Mutational analysis of a minibinder against an Alicyclobacillus CoA-binding protein

The starting design is a 66-residue minibinder that lays its helix against a CoA-binding protein from Alicyclobacillus, with its third strand and the following loop making contact alongside. All structures and binding effects described here are computed, and none has been measured.

Target sequence: MPLSSDHEIANLLADTHTIAVIGVPDRPGTAPYEVASYQQSQGYRLFPINDQEKTVLGFQAKASLSDIREPIDVVDVFASPEDVPAIADAAIQARAKALWLQPGAHHPEAVRKAEAAGLTVVTDKCFMKEHRRLLSDLPM

Starting binder sequence: MLTITIEKDVEDGYLTFTFYDEDGEELDSQEIADVPNTPEAVAEAIRNSGEALTRRALYRILRRLQ

Predicted starting complex, target first:
Amino acid sequence: MPLSSDHEIANLLADTHTIAVIGVPDRPGTAPYEVASYQQSQGYRLFPINDQEKTVLGFQAKASLSDIREPIDVVDVFASPEDVPAIADAAIQARAKALWLQPGAHHPEAVRKAEAAGLTVVTDKCFMKEHRRLLSDLPM
Amino acid sequence: MLTITIEKDVEDGYLTFTFYDEDGEELDSQEIADVPNTPEAVAEAIRNSGEALTRRALYRILRRLQ
Repeated sequence: MPLSSDHEIANLLADTHTIAVIGVPDRPGTAPYEVASYQQSQGYRLFPINDQEKTVLGFQAKASLSDIREPIDVVDVFASPEDVPAIADAAIQARAKALWLQPGAHHPEAVRKAEAAGLTVVTDKCFMKEHRRLLSDLPM
Repeated sequence: MLTITIEKDVEDGYLTFTFYDEDGEELDSQEIADVPNTPEAVAEAIRNSGEALTRRALYRILRRLQ
């Protein structure tokens, strides 16, 4: 089952280092751009996936997940549901630890497939909103 | 007492924050990739992400102690 408890989601966010971000344009003001910019500001290592733009957020974009030569902790997905099954397949083949489906990207079949392959799934939640809620207010 | 060291790897571009207990044992480490080898870049990386990495490390450390 996808993660639903606060402590499960916080554990994932705290244990994440690398994020491959799918569906992010190099266009400030869009939700995917703002979430990716937030992730960068929080010290996550980002790999933007975009085969139509050479750079995103000042990073050289990768054309596909298979071009990433490092372990991928989270595949973070901004997509319509019809595109999600192929993205989930790519995340499984890349041996990502988790699949994060942003609001509007939920796909029940793709979720079941990712979980059956051993991936942790978060679905229909905004990464930035969850991170602010769960980790940004931790006492020192 | 918690000790934090910050180390810049000039070859791999990593800036690494390592957290130690009072006995000198490593509790956790966090890193920022692709940091240029200049004082200005190191200072900016710490300013932008240092608090976030510290909070993440502390969360992980406290989770293990429970």

Along the binder helix, S49, A52 and L53 meet target S41, Q42 and G43, respectively. Binder R56 lies against target A14 and Y44 and hydrogen-bonds to the Q42 backbone. Binder T54 and L58 touch target M140, while binder R55 hydrogen-bonds to the backbone of target L138. Farther along, binder Y59, R60 and R63 face the target helix bearing A10, N11, A14 and D15. Outside the helix, binder A33 and D34 engage target R45.

(1) D34P+S49Q is a poorer predicted binder than the starting design, which remains the incumbent. Proline in the binder loop removes the salt bridge to target R45, although binder Y14 gains a hydrogen bond to that arginine. In the helix, Q49 rests on target G43, whereas serine bonded to the S41 backbone. The lost charge pair is a plausible cause, but the mutations are not separated.

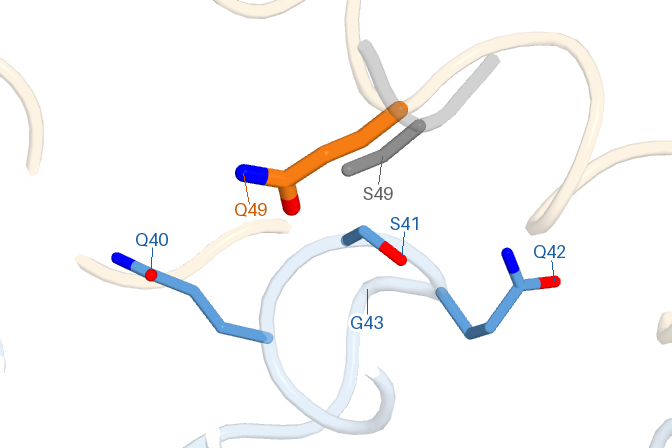
S49Q beside target Q40, S41, Q42 and G43, with the old side chain gray, the new one orange and target residues blue. The close-ups each come from a single predicted structure, whose polar contacts are dashed; a bond that most other predictions lack is treated as absent in the text.

(2) Y14H+R55L is predicted to destabilize the complex greatly, and no reliable placement of the binder emerges. Binder Y14, on the second strand, only grazed target E70, whereas R55 hydrogen-bonded to the target L138 backbone. A leucine side chain cannot donate that bond, which may explain the result, though Y14H could contribute.

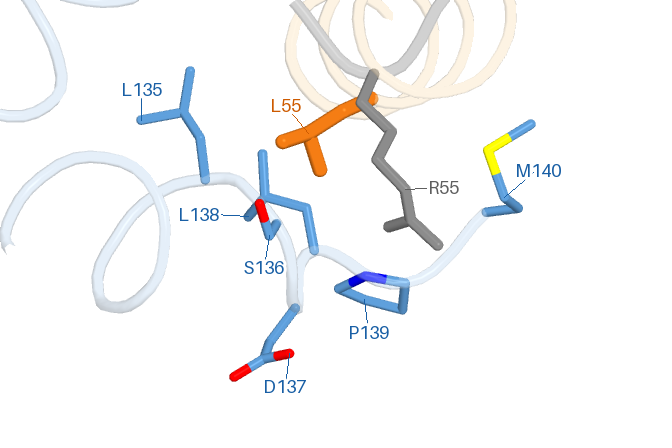
R55L, superimposed on the earlier pose, with target residues L135 to M140.

(3) R63H alone gives a far poorer predicted binder, with an uncertain binding mode. The helix arginine lay against target N11, hydrogen-bonded to it and formed a salt bridge with D15. Histidine is shorter and mostly neutral, so it probably lacks both the reach and the charge for this site.

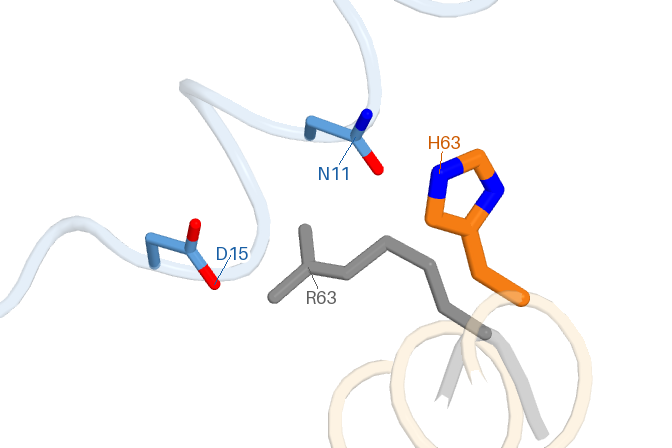
R63H with target N11 and D15.

(4) R60A is predicted to be strongly destabilizing and leaves no dependable pose. One helical turn before R63, binder R60 covered target A14 and also paired with D15. Alanine suits a helix but has neither length nor charge, suggesting that R63 alone is not enough to hold this acidic patch.

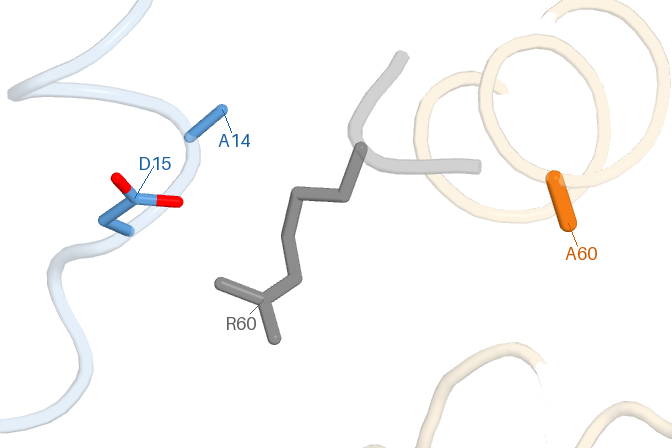
R60A, overlaid on the earlier pose, with target A14 and D15.

(5) S49K is a better predicted binder and becomes the incumbent. This helix position gives up its hydrogen bond to the target S41 backbone and instead lies against G43. Lysine's long aliphatic stem may cover the surface that glycine leaves open. Glutamine reached G43 too in mutant 1, however, so this contact may not be the whole explanation.

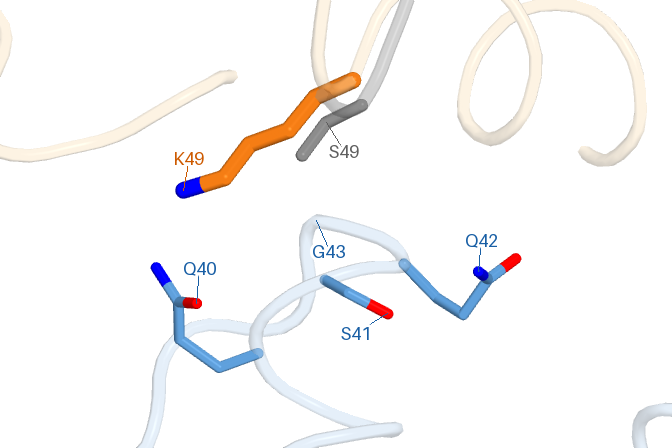
S49K with target Q40, S41, Q42 and G43.

(6) D34E leaves predicted binding about level with the S49K incumbent and is not retained. The longer loop side chain preserves the salt bridge to target R45 and adds packing against it, while binder Y59 loses contact with target L138. These changes may offset each other, and either acid appears able to partner R45.

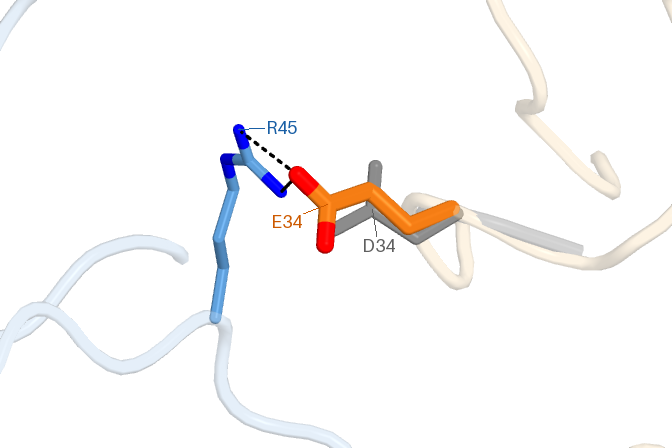
D34E with target R45.

(7) Y14W+K49Q is predicted to destabilize the complex. Binder W14 stays at the fringe, brushing target H17 and R45 but no longer E70. Binder Q49 keeps the G43 contact and adds a hydrogen bond to the target Q40 backbone, while binder Y59 parts from target L135. The lost packing, the lost charge or the bulkier ring could each outweigh the new bond.

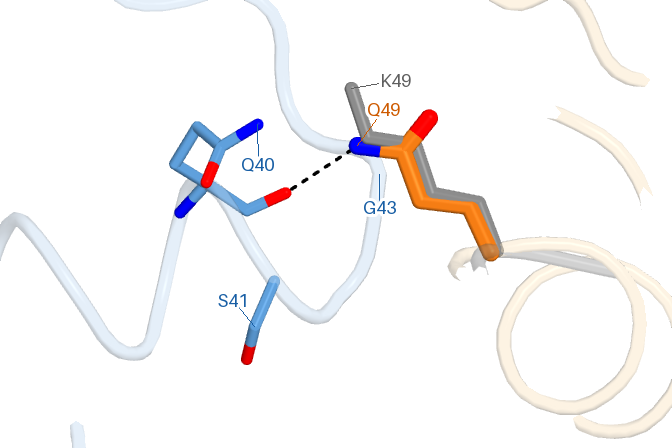
K49Q with target Q40, S41 and G43.

(8) R55Y makes a much poorer predicted binder, which cannot be placed with confidence. In the incumbent, this helix arginine bonds to the backbone of target L138 and leans on M140. A rigid, uncharged ring is probably less able than a flexible, basic side chain to reach backbone carbonyls in this target loop.

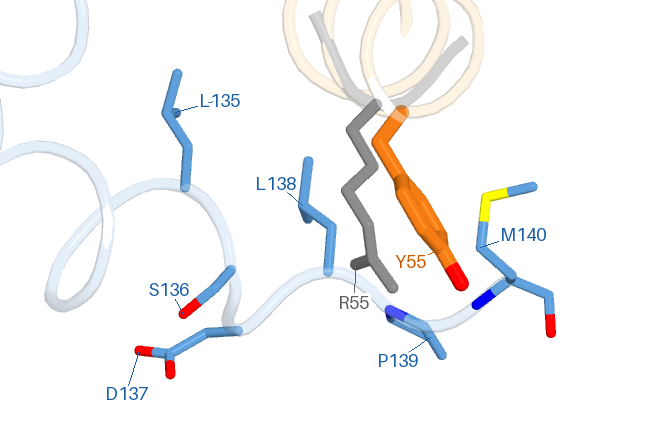
R55Y, laid onto the earlier pose, with target residues L135 to M140.

(9) With Y14H+R55Y+R63I, the predicted destabilization is large and the pose is unresolved. Besides altering the peripheral Y14, the mutant removes the binder arginines that engaged target L138 and M140 on one side and N11 and D15 on the other. R55Y is already very damaging alone, so the cost of the other mutations cannot be judged.

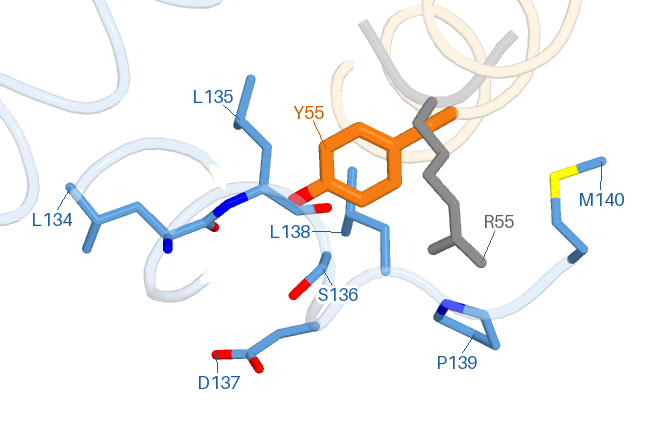
R55Y in the triple mutant, superimposed on the earlier pose, with target residues L134 to M140.

(10) R60K is a poorer predicted binder than the incumbent. Lysine still covers target A14, but the D15 salt bridge disappears, as does the contact of binder Y59 with target L135. The penalty is milder than that of alanine in mutant 4. A long, positive side chain thus seems to help, but pairing with D15 may require arginine's reach and guanidinium geometry.

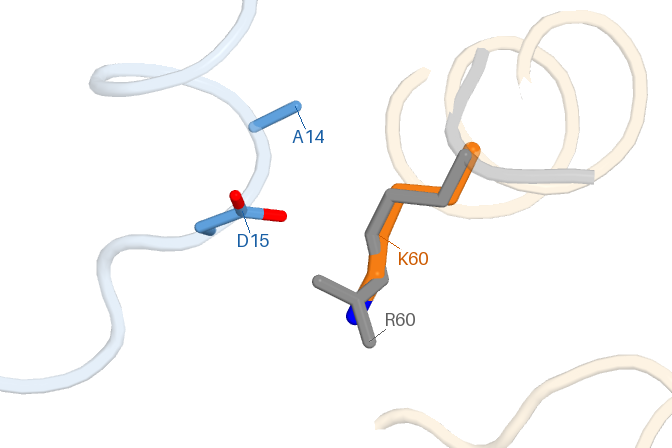
R60K with target A14 and D15.

(11) A33I+E51D+R60K is predicted to destabilize the complex severely, leaving no trustworthy pose. Binder A33, on the third strand, sat against target R45, and helix residue E51 only skimmed target M140. The loss exceeds that of R60K alone, implicating at least one of the added mutations. Isoleucine might crowd R45, but no reliable contacts are available to confirm this.

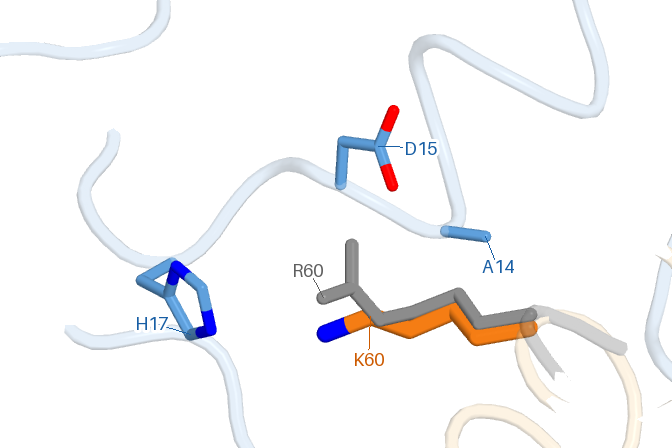
R60K in the triple mutant, with target A14, D15 and H17.

(12) E31K+I32L is predicted to stabilize the complex, and both mutations join S49K in the incumbent. On the third strand, E31 scarcely reached target H17 and G43, and I32 had no lasting contact. Now K31 lies against H17 and L32 against G43, which binder K49 ceases to touch. Closer engagement of the strand probably underlies the gain, although neither mutation can be credited separately.

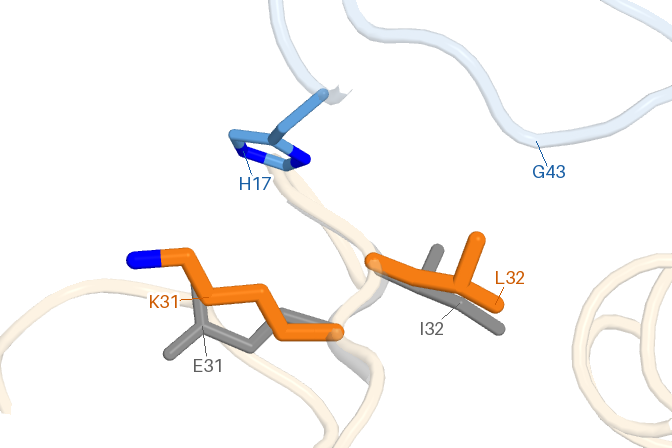
E31K and I32L with target H17 and G43.

(13) T5K+S29R makes little difference to predicted binding, and the incumbent stands. These binder positions, on the first and third strands, have no persistent contact with the target before or after mutation. Added positive charge appears to offer nothing at this distance from the interface.

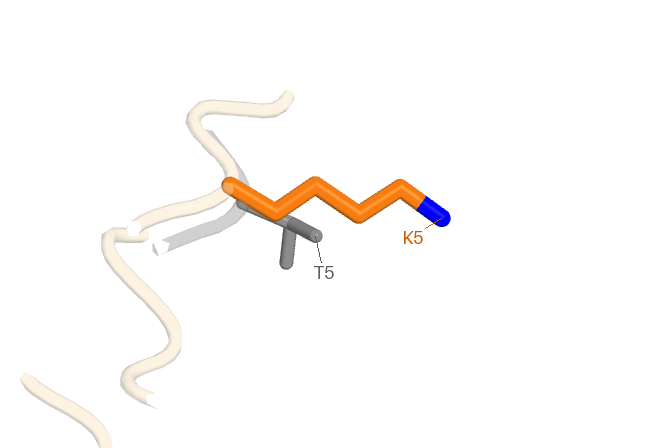
T5K, with no target residue near enough to be drawn.

(14) Y59R yields a far poorer predicted binder with no well-defined pose. The helix tyrosine nestled among target A10, N11, A14 and L135 and hydrogen-bonded to N11. Arginine can also donate hydrogen bonds, but it lacks the aromatic ring and would presumably bring a charge into a largely nonpolar site.

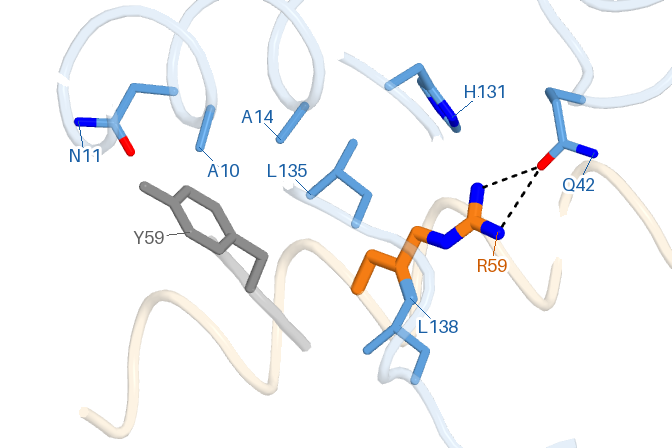
Y59R with target A10, N11, A14, Q42, H131, L135 and L138.

(15) K8V+S29R+E44D is predicted to be roughly neutral and is not carried forward. The mutations fall on the binder's first strand, third strand and helix, respectively. Neither the old nor the new side chains engage the target consistently, which fits the lack of effect.

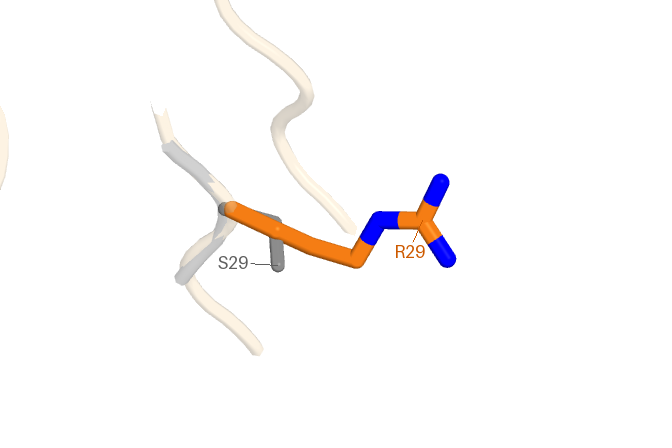
S29R, with no target residue close enough to show.

(16) Y20L+E51P+R55K is a better predicted binder and replaces the incumbent. Of these binder positions, only 55 is in steady contact, with L20 on the second strand and P51 in the helix staying clear of the target. Arginine touched target S136 and M140 and bonded to the L138 backbone, whereas lysine keeps M140 and bonds to the S136 backbone. Unlike leucine or tyrosine, it remains a flexible, positive donor, which may be why it is accommodated. The gain could also arise from L20 or P51 altering the binder's own structure.

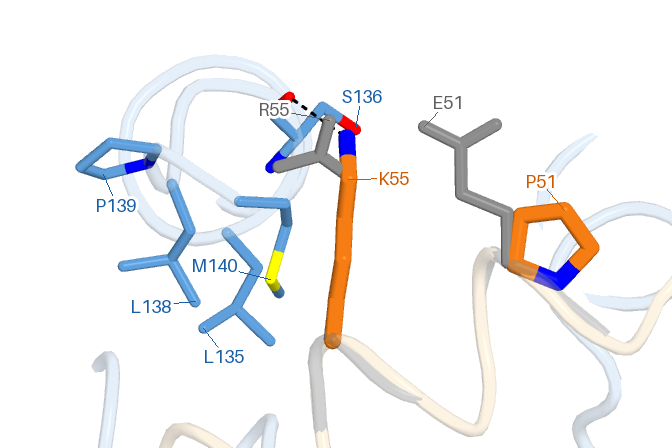
R55K and E51P with target L135, S136, L138, P139 and M140.

(17) K31Y is predicted to destabilize the complex greatly. Where lysine met only target H17, the strand's new tyrosine contacts H17, G43, Y44 and R45, and its backbone hydrogen-bonds to that of G43. These richer local contacts do not explain the loss. The binder also shifts on the target, so fitting the ring may compromise the interface elsewhere.

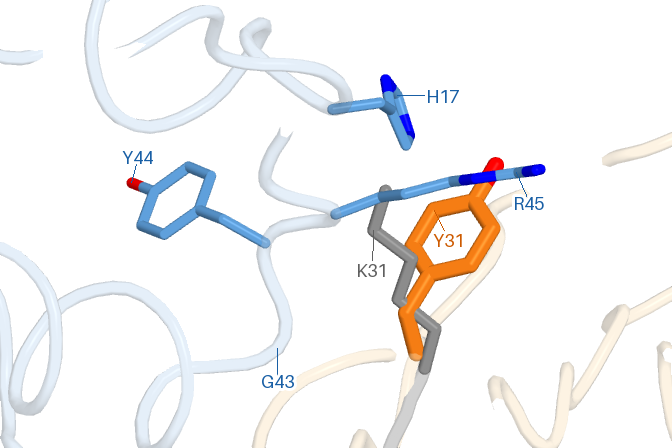
K31Y, with the old binder laid onto the new pose, beside target H17, G43, Y44 and R45.

(18) K31T+Y59L is a much poorer predicted binder, and its position on the target is uncertain. Threonine shortens the side chain that reached target H17. Leucine replaces the ring that spanned target A10, N11, A14, L135 and L138, and cannot supply its hydrogen bond to N11. Together with Y59R, this suggests a preference for tyrosine, although K31T may share responsibility.

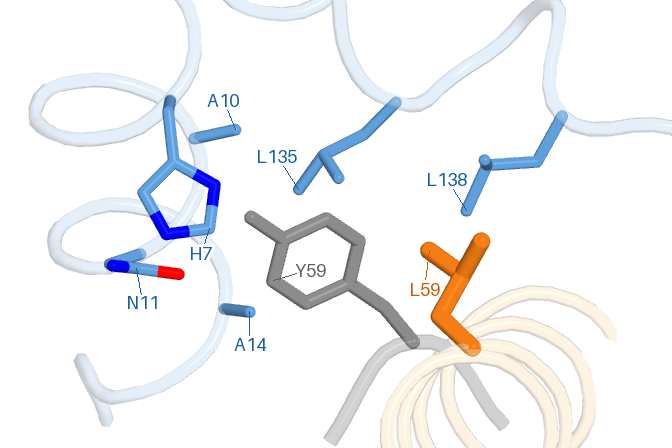
Y59L, overlaid on the earlier pose, with target H7, A10, N11, A14, L135 and L138.

The best design overall is mutant 16, which carries Y20L+E31K+I32L+S49K+E51P+R55K. It is a far better predicted binder than the starting design, and its interface is modelled with confidence.

Final binder sequence: MLTITIEKDVEDGYLTFTFLDEDGEELDSQKLADVPNTPEAVAEAIRNKGPALTKRALYRILRRLQ

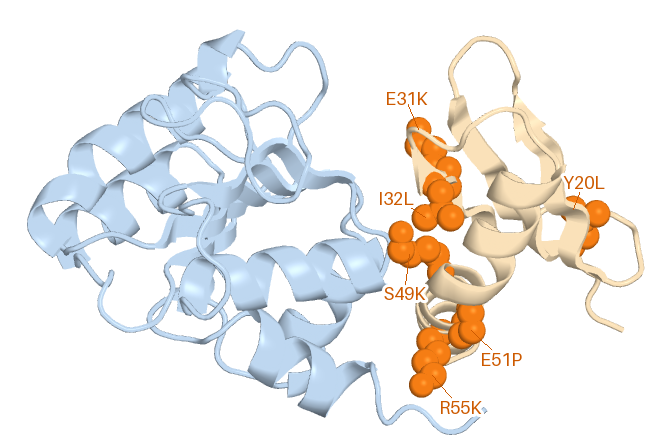
The final complex, with the target pale blue, the binder pale orange and side chains that differ from the start as orange spheres.

Against this target, the predictions favor a binder helix anchored by Y59, R60 and R63. Tyrosine offers a ring to the nonpolar surface around target A10, A14, L135 and L138 while bonding to N11, and both arginines pair with target D15. Binder position 55 is best served by a flexible, basic donor to the target's C-terminal backbone, and position 49 by lysine, which finally rests on target S41. Binder A52, R56 and L58 also contribute contacts but are untested.

Beside the helix, the predictions favor binder K31 and L32 together against target H17 and G43, with A33 and an acid at position 34 facing target R45. They disfavor shortening R60 or R63, even to lysine at 60, introducing arginine at 59, and placing tyrosine at 31 or 55. The charge changes tried at binder positions 5, 8 and 29, away from the target, bring no predicted benefit.